# Editing a minibinder against a CARD domain-containing protein

The target is a CARD domain-containing protein from Ovalentaria.

Target sequence, possibly a single domain: MDKITEHKVELIDCLRADLFILQHVHAKSMVTDRQYQNLKHASPPDETVIKLIDQVIRKGEETCVQFLQVLKDPEVLKTYPKLKKILNIES

Starting binder: NSPSARYRALLIFYLSALFYVEARRRGDKEGMRRNYEEMERMIREASGDQAERFIRIMRRMLAAQ

The two are predicted to dock like this:
């Protein structure tokens, strides 16, 4: 597995850790309350992350950009310090 | 291969597509190239229906420009 793929795997692990990222996505109104409830109750954690990103992609390019900006939010980066390194490589 | 492994591959592909779109908006041609090449690699390494799914997602993301 090369270095680029490794960074994305690390990002997936951060997204799976708990519902923190989903809460930020909801707070930014990127998903409806119904979509949030459906995602919140999805199990296992891998399925939750898949469904979240799938909905982000389906909502269009602007939502995709906004999602990546959520990952760069100071509150998110404080919670997951490893994201600073991961996102700098991709930015 | 477990269901988790297939989910992980799908997530890696999705993230590459997202980073491609962001790089395109910034005019970052190096970021675009890196993420496009990863999407192609994931397609080459995928088997059967997952490769077709990846191709459909890639076409959708690239066509949205």
């Amino acid at each position: 597995m090369d270095k680029i793929t490794e960074h994305k795997v690390e990002l997936i692990d951060c997204l799976r850790a708990d519902l923190f990222i989903l809460q930020h996505v909801h707070a930014k109104s990127m998903v409806t309350d119904r979509q949030y409830q459906n995602l919140k109750h999805a199990s296992p954690p891998d399925e939750t992350v898949i469904k979240l990103i799938d909905q982000v992609i389906r909502k269009g390019e602007e939502t995709c950009v906004q999602f990546l900006q959520v990952l760069k939010d100071p509150e998110v980066l404080k919670t997951y310090p490893k994201l600073k390194k991961i996102l700098n490589i991709e930015s | 291969n477990s269901p988790s492994a297939r989910y992980r591959a799908l997530l890696i592909f999705y993230l590459s597509a997202l980073f491609y779109v962001e790089a395109r908006r910034r005019g970052d041609k190096e970021g675009m190239r890196r993420n496009y090449e990863e999407m192609e690699r994931m397609i080459r390494e995928a088997s059967g229906d997952q490769a077709e799914r990846f191709i459909r997602i890639m076409r959708r993301m690239l066509a949205a420009q």

All structures and outcomes here are computational predictions, and none comes from an experiment.

## Design 1

Q: Binder F19 lies against target K8, L11, L68, L87 and E90, L18 meets target I53, I57, C64 and F67, and S4 grazes target D46. What do S4D, L18M and F19T do?

A: The design ranks far worse than the start, our first baseline, and yields no reliable pose. Threonine is probably too small and polar to replace the ring, though the other edits may contribute.

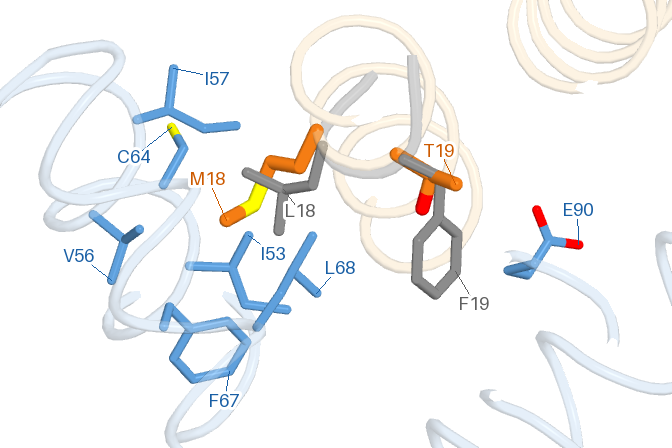
L18M and F19T on the earlier pose near target I53, F67 and L68, with old side chains gray, new ones orange and target residues blue. Dashes in these pictures mark polar contacts in a single prediction; the description keeps to bonds found in a majority of the models.

## Design 2

Q: Binder L11 touches target I12, V49 and I50. What if L11T is paired with F19A, which removes the ring beside target L68?

A: This pair is expected to hurt badly. The binder cannot be placed with confidence, plausibly because both edits strip hydrophobic bulk from helix 1.

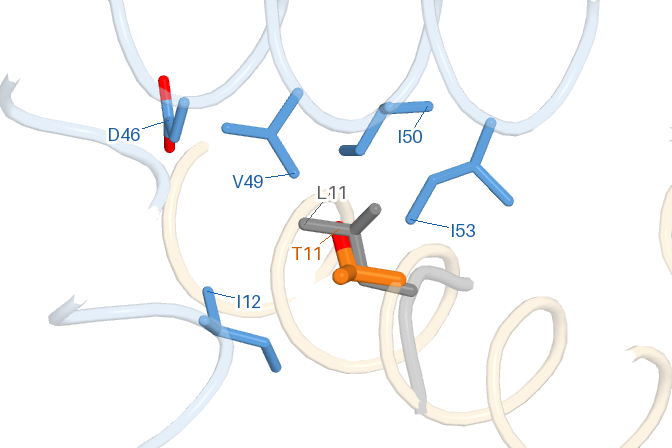
L11T beside target I12, V49 and I50.

## Design 3

Q: Binder L10 rests on target I50, while Y14 contacts target I53 and I57 and hydrogen-bonds to D54. How do L10R and Y14E fare?

A: They rank better and become the baseline. R10 still touches target I50 and forms a salt bridge with target D54, as does binder R53. E14 keeps both isoleucine contacts but brings its negative charge near that aspartate, a cost the new bridges may outweigh.

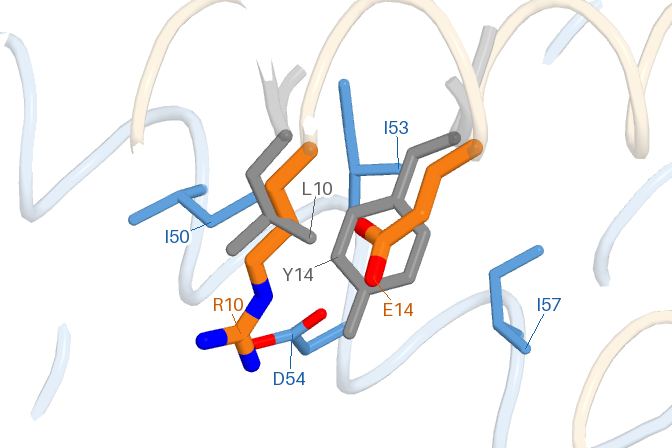
L10R and Y14E with target I50, I53, D54 and I57.

## Design 4

Q: Binder A17 scarcely reaches target I57. On helix 2, E38 pairs with target K8, hydrogen-bonds to T5 and sits near the acidic D2. What follows from A17L and E38D?

A: The edits are predicted to stabilize the complex, and both are kept. L17 settles against target I57, while the shorter D38 retains the K8 bridge and leaves T5 and D2. Added hydrophobic contact, reduced repulsion or both could be responsible.

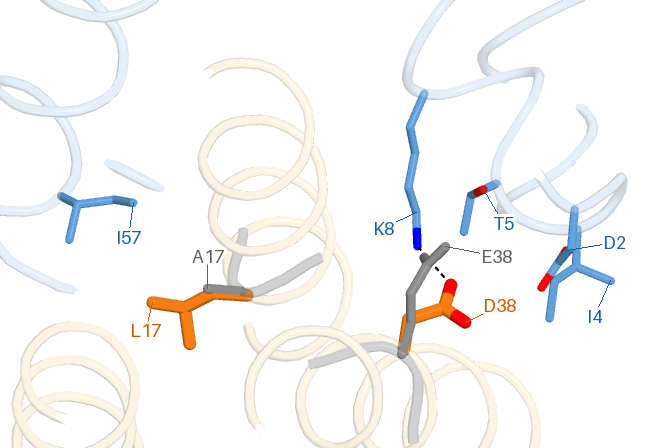
A17L and E38D with target D2, T5, K8 and I57.

## Design 5

Q: Binder Y7 leans on target I50, and N35 hydrogen-bonds to target K8 and E90. What about Y7M with N35R?

A: The result ranks far below the baseline, with no dependable pose. A long, positive arginine may fit poorly beside target K8, but its effect is not isolated.

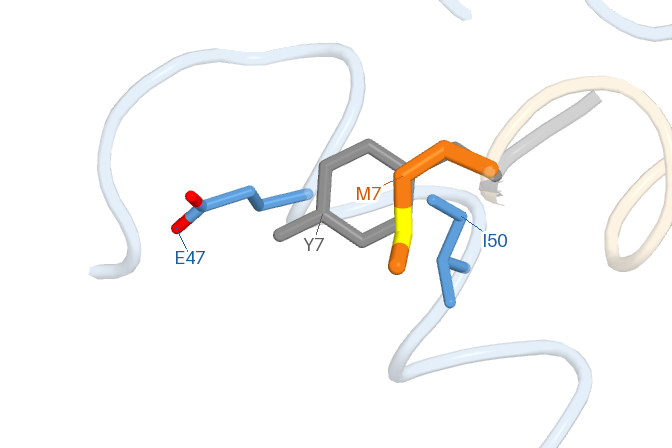
Y7M on the earlier pose, near target E47 and I50.

## Design 6

Q: Binder E22 touches target L68 and pairs with K72, Y7 meets target I50, and binder I57 grazes the target's own I57. How do Y7R, E22L and I57E compare?

A: They rank worse. R7 contacts target P44 and I50, E57 approaches the like-charged target D54, and L22 lies against target C64, V65 and L68 without the salt bridge. Either the repulsion or the lost bridge could matter.

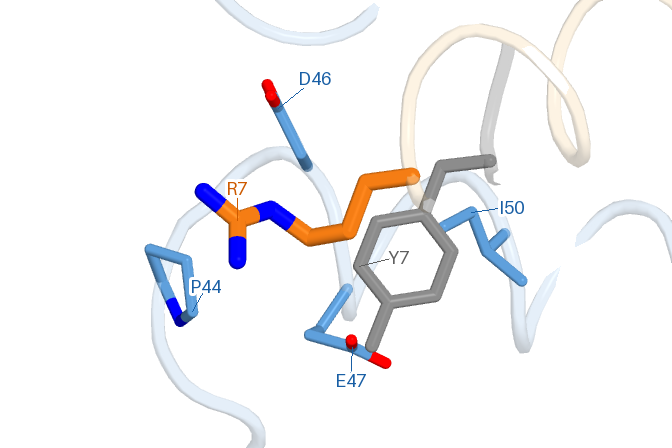
Y7R near target P44, D46 and I50.

## Design 7

Q: What if only Y7R and E22L are made, at the positions facing target I50 and K72?

A: These two are also expected to hurt, so the drop does not require I57E. R7 meets target D46 and I50. L22 again trades the salt bridge for nonpolar contacts, and binder L18 and F19 lose target L68, perhaps displaced by the new leucine.

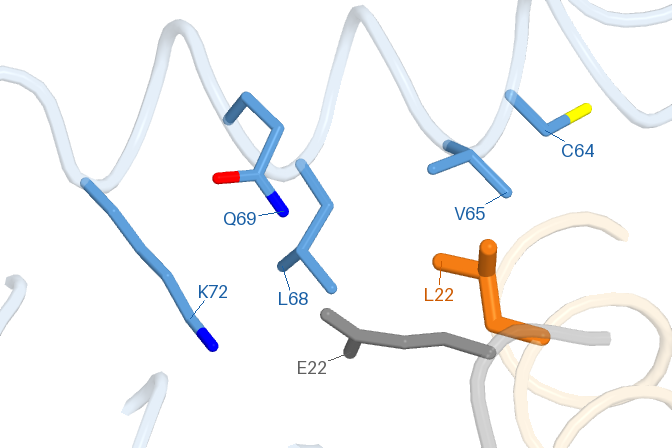
E22L among target C64, V65, L68 and K72.

## Design 8

Q: Binder E37, on helix 2, has no steady partner. What happens when E37R accompanies E22L, which replaces the partner of target K72?

A: The combination is predicted to destabilize the complex. R37 only brushes target I4, while L22 repeats its earlier contacts. Suspicion falls on E22L, the edit shared with designs 6 and 7.

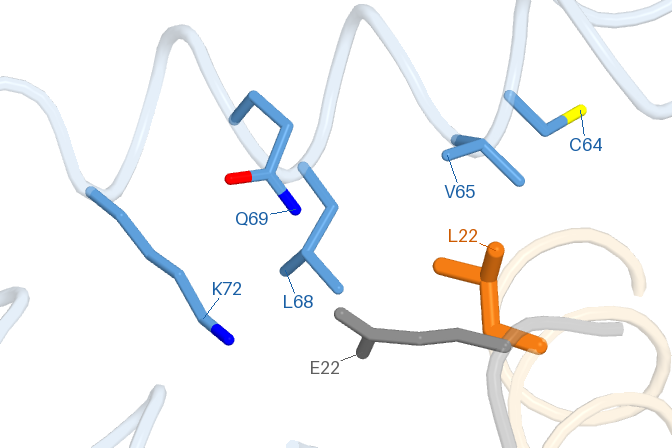
E22L with target V65, L68, Q69 and K72.

## Design 9

Q: With binder E22 in place, how do Y7R and I57E fare, changing the tyrosine on target I50 and the isoleucine skimming target I57?

A: The design ranks about the same, and the baseline stays. R7 makes only glancing contacts, and E57 sits near target D54. Tolerance of this pair suggests that E22L caused the preceding losses, probably by giving up its salt bridge.

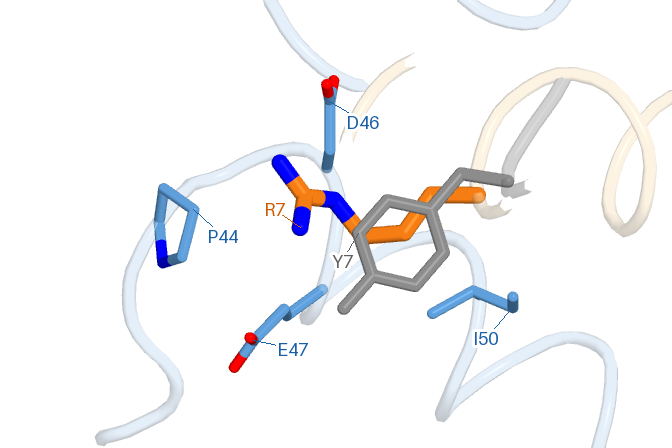
Y7R beside target D46, E47 and I50.

## Design 10

Q: Binder R24 and R34 form salt bridges with target E61 and E90, respectively. What do R24P and R34D do?

A: They rank far worse, and no trustworthy pose emerges. Neither replacement can pair with a glutamate. Proline may also distort helix 1, while aspartate could repel target E90.

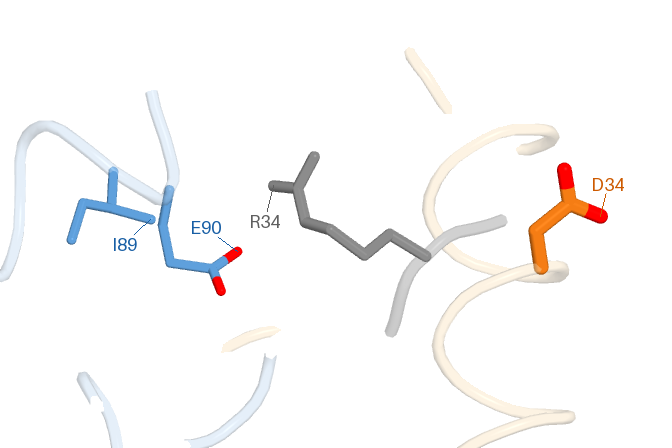
R34D on the earlier pose, beside target I89 and E90.

## Design 11

Q: Binder F19 now contacts target K8, L68, L87 and E90, and R41 pairs with target D2. What comes of F19L and R41Q?

A: A large destabilization of the complex is predicted. L19 reaches only target L68, and Q41 has no lasting contact. Leucine seems unable to fill the ring's space, although the lost bridge may also count.

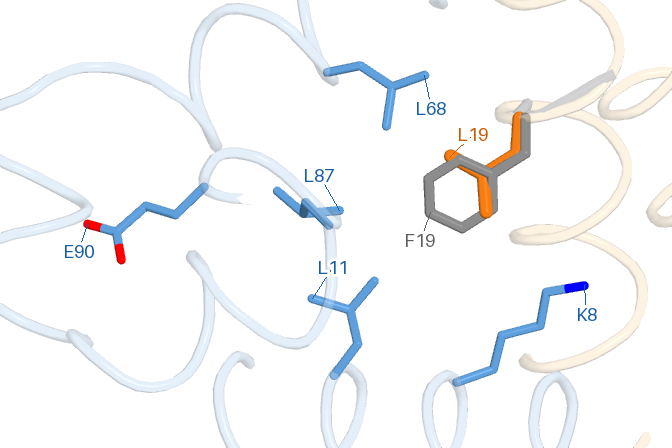
F19L among target K8, L68, L87 and E90.

## Design 12

Q: Binder L11 sits against target I12, I50 and I53, while loop residue A64 has no steady contact. How about L11F with A64G?

A: This design ranks far worse. F11 touches target I12, V49 and I50, but binder R26, R34 and N35 all lose their bonds to target E90. The bulkier ring may shift the binder enough to disturb that distant site.

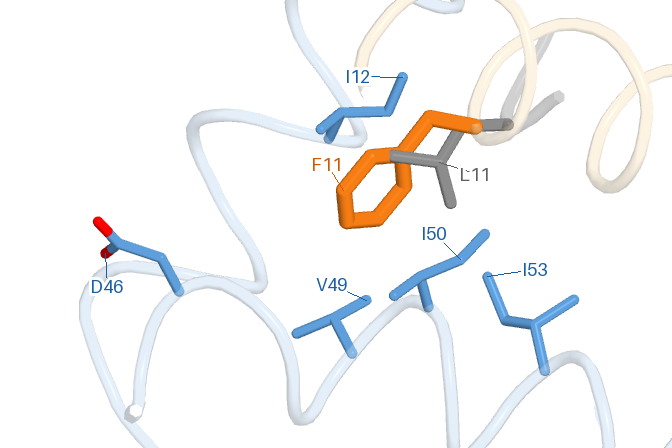
L11F facing target I12, V49, I50 and I53.

## Design 13

Q: Binder E14 lies on target I53 and I57 near D54, whereas S47 in a loop and F54 on helix 3 lack steady target contacts. What do E14Q, S47G and F54M bring?

A: They are expected to help, and all three join the baseline. Q14 keeps both isoleucine contacts, adds target I50, and hydrogen-bonds to the I50 backbone and to D54. Turning repulsion into a hydrogen bond is the likeliest explanation, though G47 and M54, still off the interface, could affect the fold.

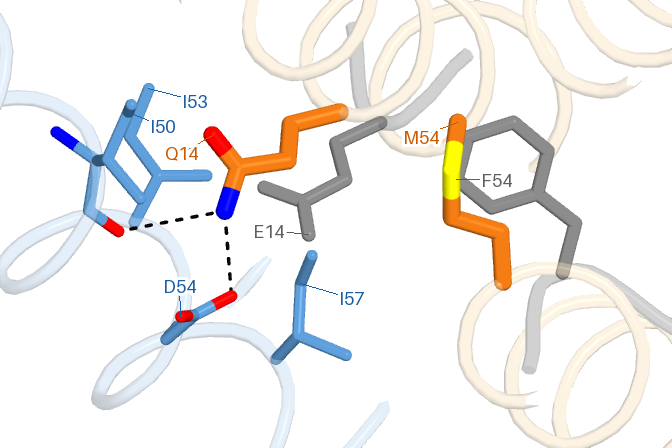
E14Q and F54M, shown with target I50, I53, D54 and I57.

## Design 14

Q: Binder E22 still meets target L68 and K72, and loop residue D28 brushes target S91. Where do E22Y and D28E rank?

A: Far worse than the baseline, with no reliable placement. Tyrosine, like leucine, cannot form the salt bridge to target K72, which may explain part of the loss.

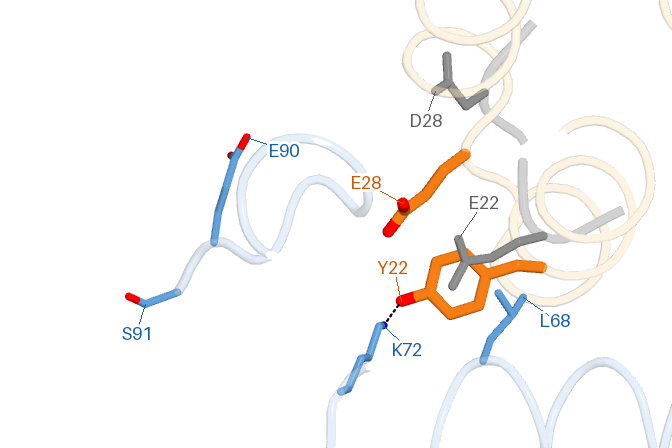
E22Y and D28E with target L68, K72 and S91.

## Design 15

Q: Binder L15 nestles against target K8, L11 and I12, and Y7 against target D46 and I50. What is the effect of Y7R plus L15F?

A: The pair is expected to hurt. R7 keeps the same partners, while F15 leaves target K8 and adds target L15, I53 and F67. The contacts alone do not explain the drop, but since Y7R was tolerated in design 9, crowding by the ring is plausible.

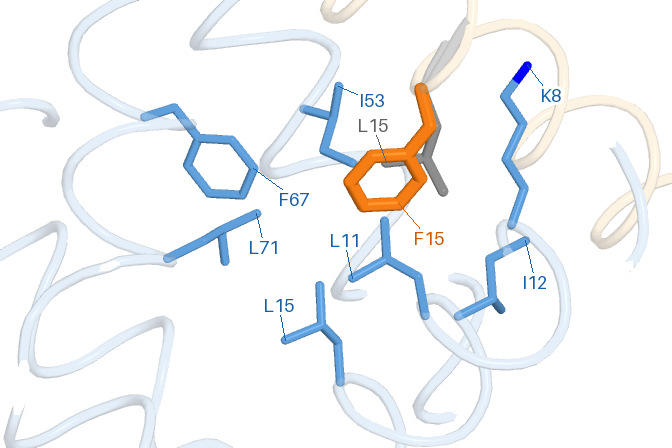
L15F among target L11, I12, L15, I53 and F67.

## Design 16

Q: Binder L17 and M61, from helices 1 and 3, both cover target I57. What happens with L17E and M61L?

A: They are predicted to destabilize the complex greatly. E17 still touches that isoleucine, but L61 loses steady contact. A nonpolar patch thus gains a charged neighbor and loses some cover, probably a poor exchange.

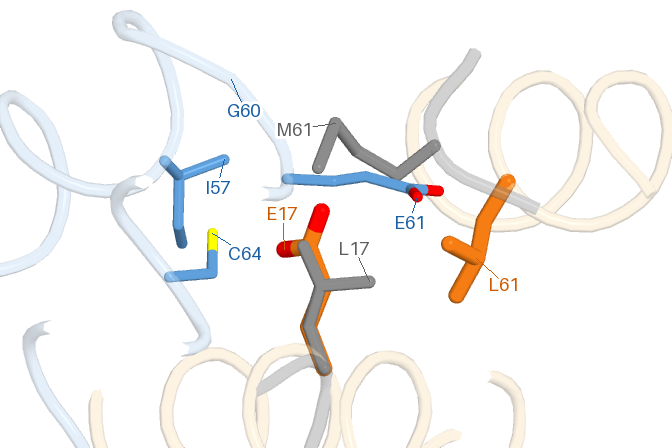
L17E and M61L near target I57, G60 and E61.

## Design 17

Q: Binder S16 hydrogen-bonds to target K8, and F19 spans target K8, L11, L68, L87 and E90. How do S16E and F19L perform?

A: They rank far worse. E16 only skims target K8 despite their opposite charges, and L19 again holds only target L68. The echo of design 11 suggests that the ring matters, though F19L is never tested alone.

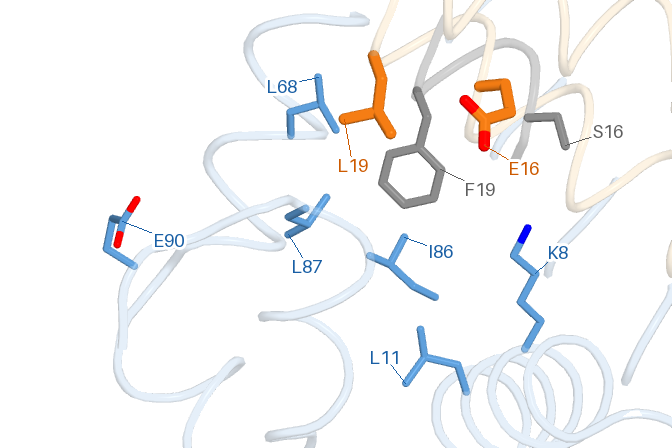
S16E and F19L with target K8, L11, L68 and L87.

## Design 18

Q: Binder Y7 touches target D46 and I50, Q14 hydrogen-bonds to target I50 and D54, and R26 meets target S91 and the E90 backbone. What about Y7R, Q14E and R26K?

A: Together they rank worse. R7 keeps only target I50, K26 loses the backbone hydrogen bond, and E14 again sets like charge beside target D54. This fits a preference for glutamine at position 14 without proving it.

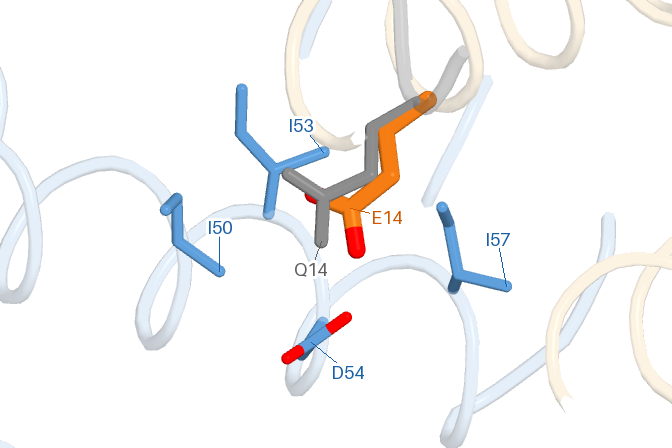
Q14E beside target I50, I53, D54 and I57.

## What this target wants

Design 13 is the best overall and ranks far better than the start. It carries L10R, Y14Q, A17L, E38D, S47G and F54M.

Final binder: NSPSARYRARLIFQLSLLFYVEARRRGDKEGMRRNYEDMERMIREAGGDQAERMIRIMRRMLAAQ

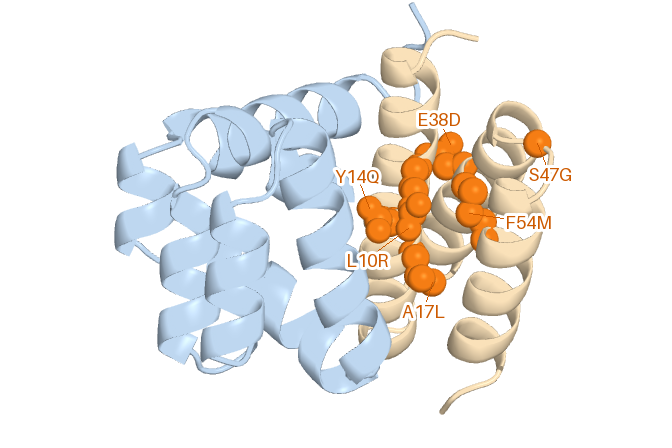
The final complex, with the target pale blue, the binder pale orange and side chains that differ from the start as orange spheres.

The predictions favor a hydrophobic face on binder helix 1: leucines at 11, 15 and 18, phenylalanine at 19, and L17 joining M61 from helix 3 over target I57. Fit appears to matter more than bulk, since designs that shrink position 19 or put rings at 11 or 15 all rank lower.

Around that face, they favor matched polar partners. Binder R10 and a neutral Q14 meet target D54, and an acidic E22 pairs with target K72. Binder S16, N35 and D38 surround target K8, while R24 and R34 pair with target E61 and E90.

Because the edits come in groups, these preferences are inferences. They argue against putting charge at binder position 17, placing proline in helix 1, or exchanging the salt bridge at position 22 for extra nonpolar contact.